# Shaping a minibinder against MSS4

On the guanine nucleotide exchange factor MSS4, our binder covers a patch where hydrophobic side chains from helix and strand lie among loops rich in acidic and polar residues. The binder is a helical protein of 94 residues, and it meets this surface mainly with its second and third helices. All structures and binding outcomes here are computational estimates, and none has been measured.

Target sequence: MLDTSSVVSEGQNKSVVKCPHCDSQILSPQSATLLSQAHPLPTPTQPKEQQSPITEDLGEWWVVDDMFTFDNIGFSHTVGTTKYLVCADCERGPLGWHDNTSKKSYVALARVKHV

Starting binder: NHNNEKKDVKILIKIIITYIIVLIKYLKGKVSEEDVRKARLAGIRQISRGVSLDSEKVRLAKKLLMEVFASDLTEEDVLEDIEKLKKMLKKLKQ

The two are predicted to dock like this:
């Protein structure tokens, strides 16, 4: 279980954020702001064809105001006003979501490594 | 450092030209939306692996590419993105 206080300093990520699957760097230290807010995210393991995506509610996010800030992130697809974030190297995810309206991106603390 | 900027600019020019070609093919119906998304991811990987971001010109190009890679794929958005990318190419070649 992640101890959030160990990875936060003054509201920002104190650690490097990396892809949990291929270890690519996603965010440098002090580049994102912690948000505690419930939001659904599709699970990494999706059911076979013919079913709606299964989601889980996650409560802690690294908020990134500008896509420039990311070292290694891309989009998988869009649903309504939401784009889902994936690692650009291994294409695995979703690691988070992007709001097309606000242009902000949200990386789930539970879906990444902190180094 | 001077050599890093020249290498970075070369990589960025190749990414931009390749992506413009993909967008033109998309407008002509020759490639799919999924092909465009794959091209975007490939561009991001090339930046992440090969570009040092040491110069302002290089950082501006990454900023534009990340914004363009987040665009919707309406005809209007694609045409606007092509024009933005052409302008950045001129700046990078100067």
């Amino acid at each position: 279980m992640l101890d959030t206080s160990s990875v936060v300093s003054e509201g920002q990520n104190k650690s490097v954020v990396k892809c949990p699957h291929c270890d690519s760097q996603i965010l440098s230290p002090q580049s994102a702001t912690l948000l505690s807010q419930a939001h659904p995210l599709p699970t990494p393991t999706q059911p076979k064809e013919q079913q709606s995506p299964i989601t889980e509610d996650l409560g802690e996010w690294w908020v990134v105001d500008d896509m420039f800030t990311f070292d290694n992130i891309g989009f998988s697809h869009t649903v309504g006003t939401t784009k889902y974030l994936v690692c650009a190297d291994c294409e695995r995810g979703p690691l988070g979501w992007h709001d097309n309206t606000s242009k902000k991106s949200y990386v789930a603390l539970a879906r990444v490594k902190h180094v | 450092n001077h050599n890093n900027e020249k290498k970075d600019v070369k990589i960025l020019i190749k990414i931009i030209i390749t992506y413009i070609i993909v967008l033109i093919k998309y407008l002509k119906g020759k490639v799919s939306e999924e092909d465009v998304r794959k091209a975007r991811l490939a561009g991001i990987r090339q930046i992440s692996r090969g570009v040092s971001l040491d110069s302002e010109k290089v950082r501006l190009a990454k900023k534009l590419l990340m914004e363009v890679f987040a665009s919707d794929l309406t005809e209007e958005d694609v045409l606007e993105d092509i024009e933005k990318l052409k302008k950045m190419l001129k700046k990078l070649k100067q």

Each design is made from the best design so far and compared with it. Residues belong to the binder unless marked as the target's.

## 1. R59V and K62L

In helix 3, R59 and K62 both rest against target F68, and K62 hydrogen-bonds to the backbone of target F68 and F70. Is R59V with K62L worth pursuing?

No, it is predicted to bind far worse. The binder has no reliable placement, so we cannot read new contacts. Shorter hydrophobic side chains may lack the reach and polarity this site needs, though we cannot separate the two mutations.

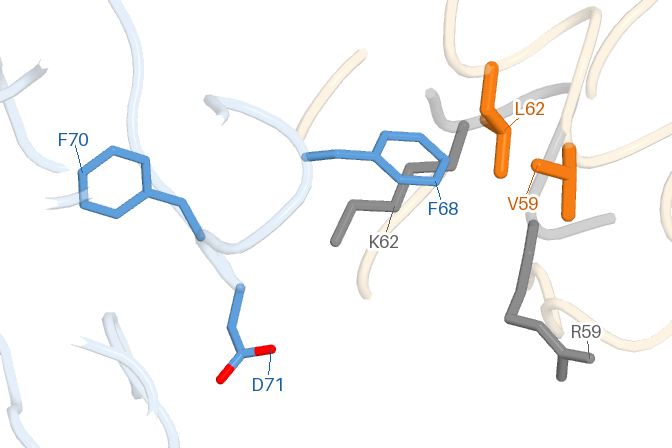
K62L and R59V beside target F68, F70 and D71, with old side chains gray, new ones orange and target residues blue. Dashes in these pictures mark polar contacts in a single prediction; the discussion ignores those that don't recur across predictions.

## 2. R49H and M66L

R49 in helix 2 forms a salt bridge with target D89, while M66 in helix 3 touches target M67. Would you label R49H with M66L a gain, a loss or neutral?

Neutral, by prediction, so we keep the starting design. H49 hydrogen-bonds to target D89, L66 turns to target F68, and K62 loses both backbone hydrogen bonds. Either the new contacts compensate or the old ones are dispensable.

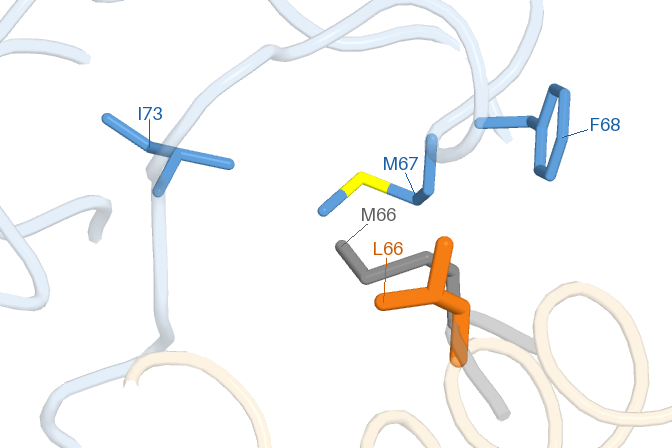
M66L with target M67, F68 and I73.

## 3. R59W

Return to R59, lying against target F68. How does R59W look for binding?

Poor: predicted binding deteriorates. W59 still touches target F68, L41 gains contact with target V86, and K62 loses its bond to target F70. That bond also vanished harmlessly in design 2, so the contacts offer no clear explanation.

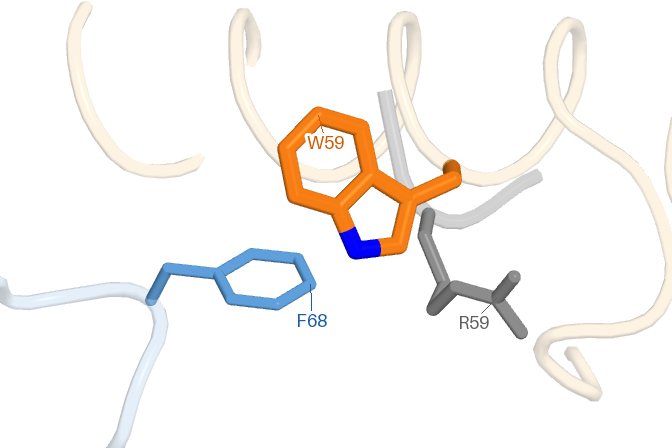
R59W beside target F68.

## 4. R37K and S48L

In helix 2, R37 touches target S76 and H77 and hydrogen-bonds to the former's backbone. S48 bonds to the backbone of target D71. Is R37K with S48L worth taking further?

No, modelled binding is much worse, and no dependable complex emerges. Lysine offers fewer hydrogen-bonding options than arginine, and leucine replaces a small hydroxyl group with hydrophobic bulk. Either could be responsible.

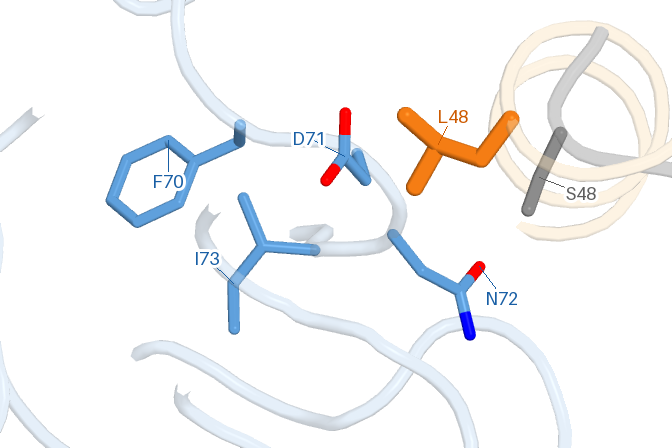
S48L laid onto the earlier design's pose, with target F70, D71, N72 and I73.

## 5. L41E and K63D

L41 in helix 2 nestles against target G74, A88 and E91, and K63 in helix 3 pairs with target D66. Is L41E with K63D a gain, a loss or neutral?

A predicted loss. E41 still touches target G74 and A88, but D63 has no lasting partner. The binder shifts: I44 and R45 leave target A88, I44 meets target M67 and F68, and E34 approaches the like-charged target E91. Added negative charge probably suits this acidic surface badly.

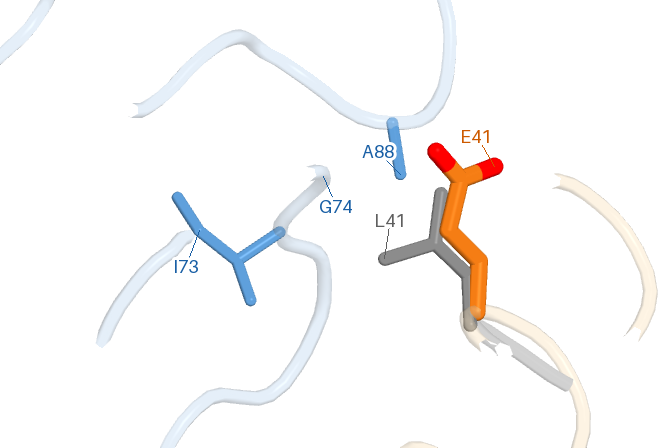
L41E with target I73, G74 and A88, the old binder laid onto the new pose.

## 6. K62Y

K62, remember, lies against target F68 and bonds to the backbone there and at target F70. How does K62Y look on its own?

Very poor: computed binding falls sharply, leaving no trustworthy pose. A slender, flexible chain ending in an amine plausibly fits among these backbone carbonyls better than a rigid ring. That reading also fits the leucine in design 1.

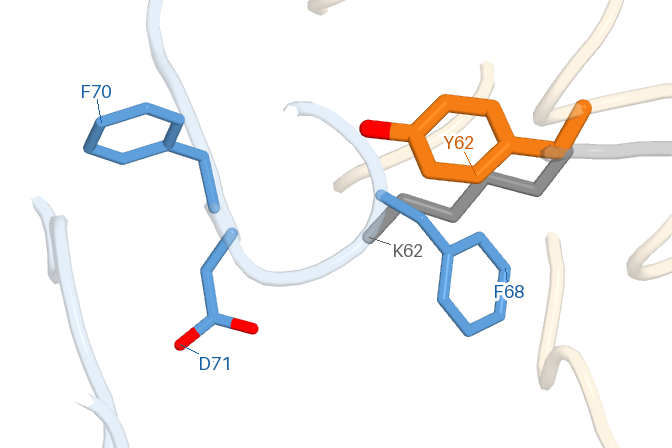
K62Y with target F68, F70 and D71.

## 7. R49M and K63E

R49 and K63 form salt bridges with target D89 and D66, respectively. Should we pursue R49M with K63E?

No, it is expected to bind far worse, and its position on the target is uncertain. Both bridging charges are gone, and E63 may repel target D66. Both designs with an acid at position 63 fare badly, although each carries a second mutation.

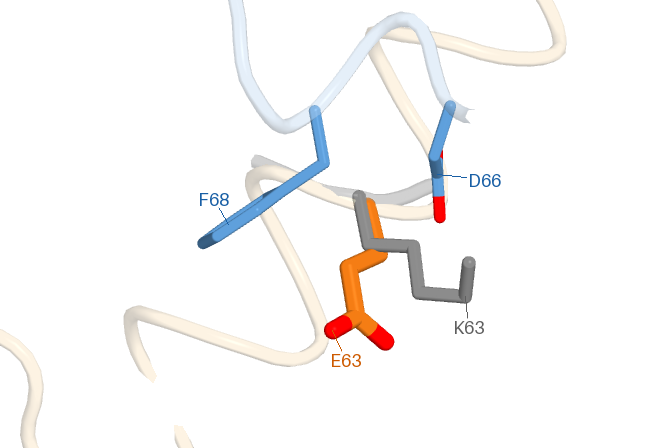
K63E laid onto the earlier design's pose, with target D66 and F68.

## 8. M88L

M88 sits in helix 4 and makes no sustained contact with the target. Would you call M88L a gain, a loss or neutral?

A predicted gain, making this the best design so far. L88 also stays off the target, yet the interface adjusts. S48 switches its hydrogen bond from target D71 to target N72, A70 reaches target M67, and D72 bonds to target T78. Meanwhile, L41 leaves target G74 and R45 loses its bridge to target E91. Leucine may alter how the helices settle together, an indirect effect we can only infer.

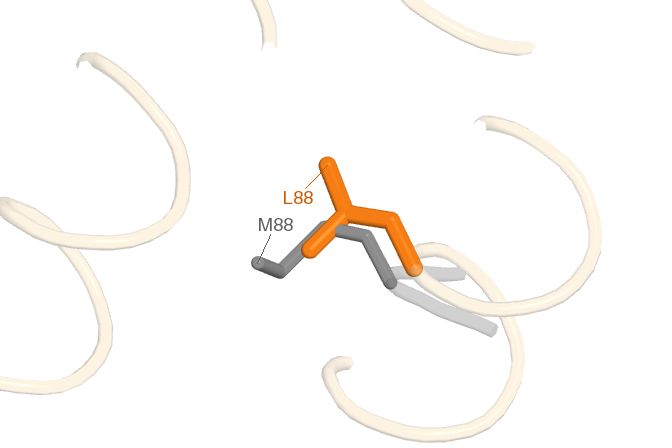
M88L, with no target residue close enough to draw.

## 9. V36A and L64V

We carry M88L forward. Neither V36 in helix 2 nor L64 in helix 3 steadily touches the target. How does V36A with L64V look?

Promising: predicted binding improves, and both mutations join the best design so far. Neither new residue engages the target, so contacts do not explain the result. Alanine's preference for helices or altered internal packing might contribute.

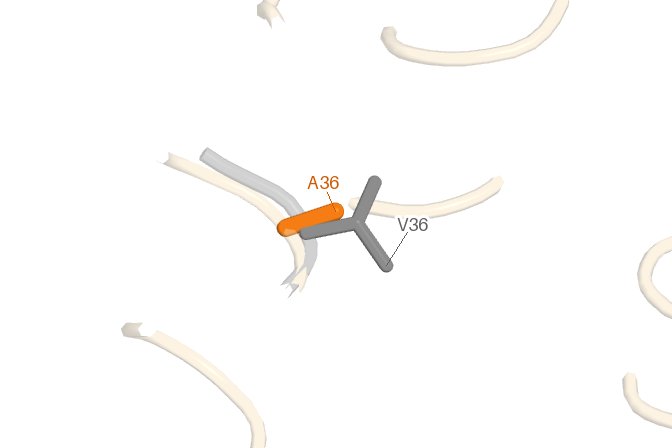
V36A, with no target residue within drawing range.

## 10. R45E

R45 in helix 2 now lies against target A88 and D89, hydrogen-bonding to the first's backbone and forming a salt bridge with the second. Is R45E worth pursuing?

No, predicted binding is far worse, with no convincing bound arrangement. Glutamate cannot donate that hydrogen bond and would face a negative charge, which likely explains the damage.

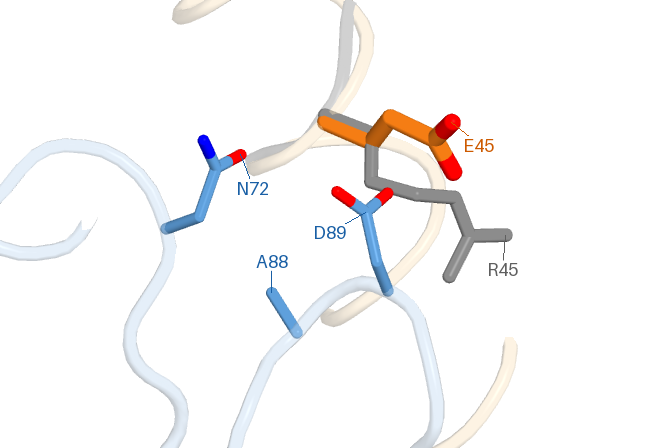
R45E laid onto the earlier design's pose, with target N72, A88 and D89.

## 11. K6E and V31I

K6 in helix 1 and V31 in a loop have no regular partners on the target. Which label fits K6E with V31I: gain, loss or neutral?

Neutral in the predictions, and neither mutation is kept. E6 and I31 remain outside the interface, which may be why this charge reversal is tolerated.

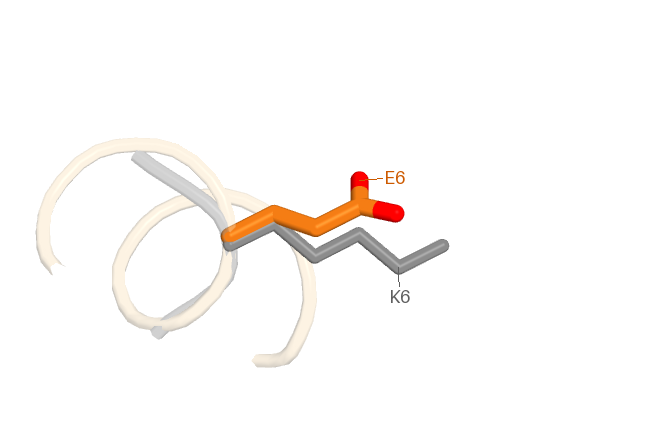
K6E, with no target residue near enough to show.

## 12. R49D and E80K

R49 still pairs with target D89, while E80 in helix 4 has no steady hold on the target. How does R49D with E80K look?

Unremarkable, with computed binding about unchanged, so we leave both behind. Neither D49 nor K80 holds a target contact. The salt bridge from position 49 seems dispensable, unless E80K compensates. This casts more suspicion on K63E in design 7.

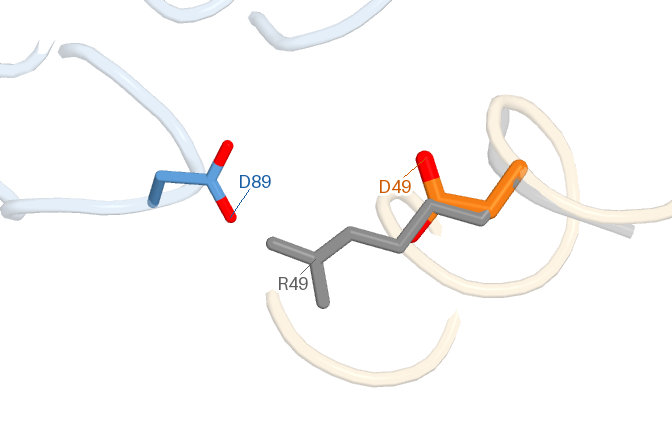
R49D beside target D89.

## 13. S48Q

In the best design so far, S48 hydrogen-bonds to target N72. Does S48Q deserve pursuing?

No, it is modelled to bind worse. Q48 presses against target D71 and N72 without the hydrogen bond, and I44 loses contact with target N72. Glutamine is polar but probably too long here, and a preference for small residues would also fit S48L in design 4.

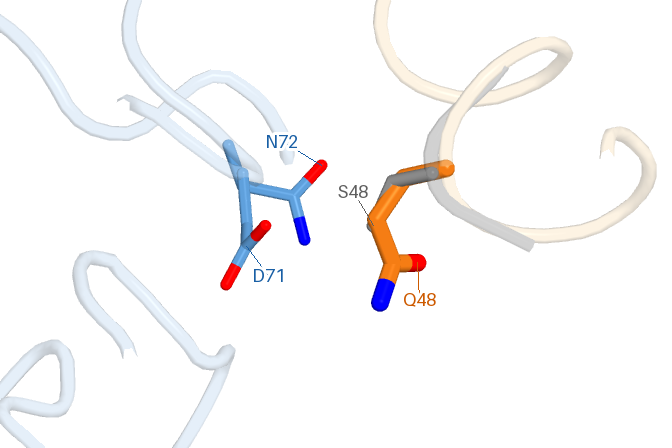
S48Q with target D71 and N72.

## 14. L41V and R45M

L41 touches target A88 and E91, and one helical turn along, R45 grips target A88 and D89. Is L41V with R45M a gain, a loss or neutral?

A large predicted loss, with no credible docking. Valine shortens the reach at position 41, and methionine cannot make arginine's polar bonds. This agrees with design 10 on the value of R45, though L41V may share the blame.

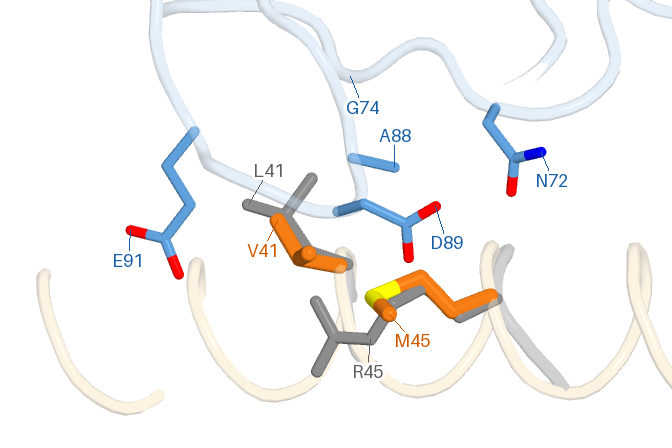
L41V and R45M laid onto the earlier design's pose, with target N72, G74, A88, D89 and E91.

## 15. M66L and D72N

M66 touches target M67. D72, in a loop, rests on target T78, hydrogen-bonds to its backbone and side chain, and forms a salt bridge with target K83. How does M66L with D72N look?

Very poor: expected binding deteriorates greatly. L66 again moves to target F68, and the binder's N72 makes only a hydrogen bond to target K83. R37 and L41 regain target S76 and G74, but I44 and S48 lose their contacts with target N72, and K62 loses its bond to target F68. Because design 2 tolerates M66L, losing the carboxylate at position 72 is the likelier cause, though the backgrounds differ.

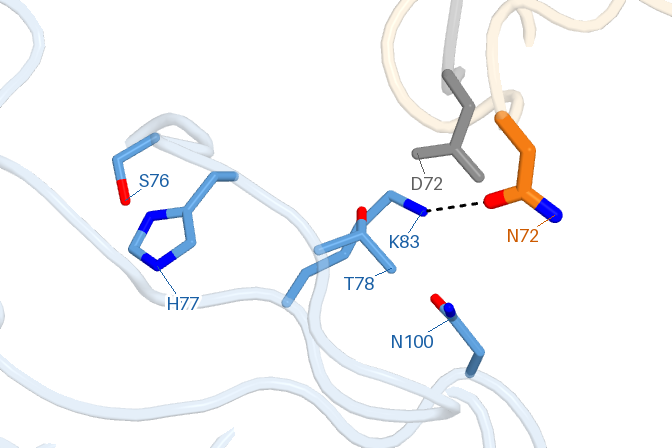
D72N with target S76, H77, T78, K83 and N100.

## 16. D54K and V58P

D54 lies in a loop and V58 in helix 3, neither in steady contact with the target. Is D54K with V58P worth pursuing?

Yes, it is predicted to bind better, and both mutations stay. Neither new residue engages the target, and K63 even loses its bridge to target D66, so contacts do not account for the gain. Lysine may improve the charge match with this acidic surface, or proline may stiffen the beginning of helix 3.

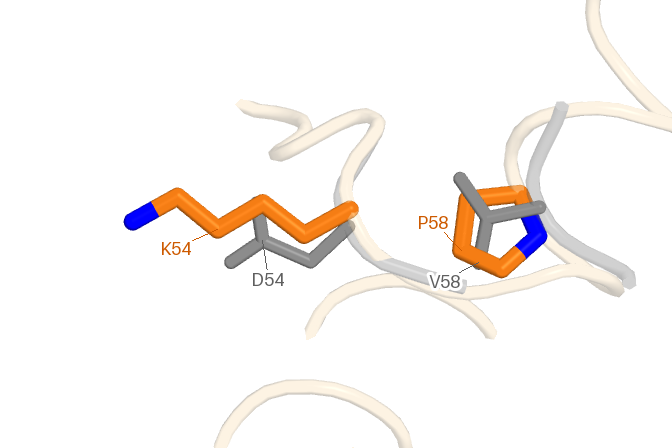
D54K and V58P, with no target residue close enough to appear.

## What does MSS4 want from a binder?

The best design overall is design 16, carrying V36A, D54K, V58P, L64V and M88L. It is predicted to bind far better than the starting design, with a confidently modelled interface.

Final binder: NHNNEKKDVKILIKIIITYIIVLIKYLKGKVSEEDARKARLAGIRQISRGVSLKSEKPRLAKKVLMEVFASDLTEEDVLEDIEKLKKLLKKLKQ

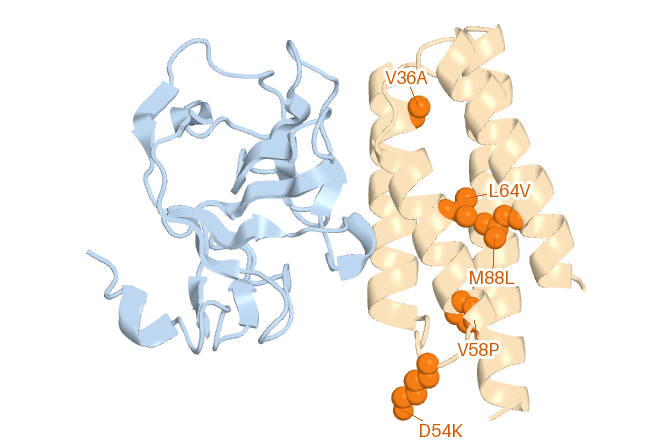
The whole final complex, with the target pale blue, the binder pale orange and side chains that differ from the start as orange spheres.

The predictions favor keeping the contact residues and tuning the scaffold around them, since none of the retained mutations steadily touches the target. Single mutations give the clearest preferences: arginine at 45 for target A88 and D89, a small hydrogen-bonding serine at 48 for target N72, and long, flexible, basic side chains at 59 and 62 around target F68. Paired mutations suggest, less firmly, leucine at 41 against target A88 and aspartate at 72 beside target T78. Position 49 appears more forgiving.

The predictions disfavor aromatic rings at 59 and 62, extra bulk at 48, and negative charge at 45, and possibly at 41 and 63, where the binder faces the target's own acids.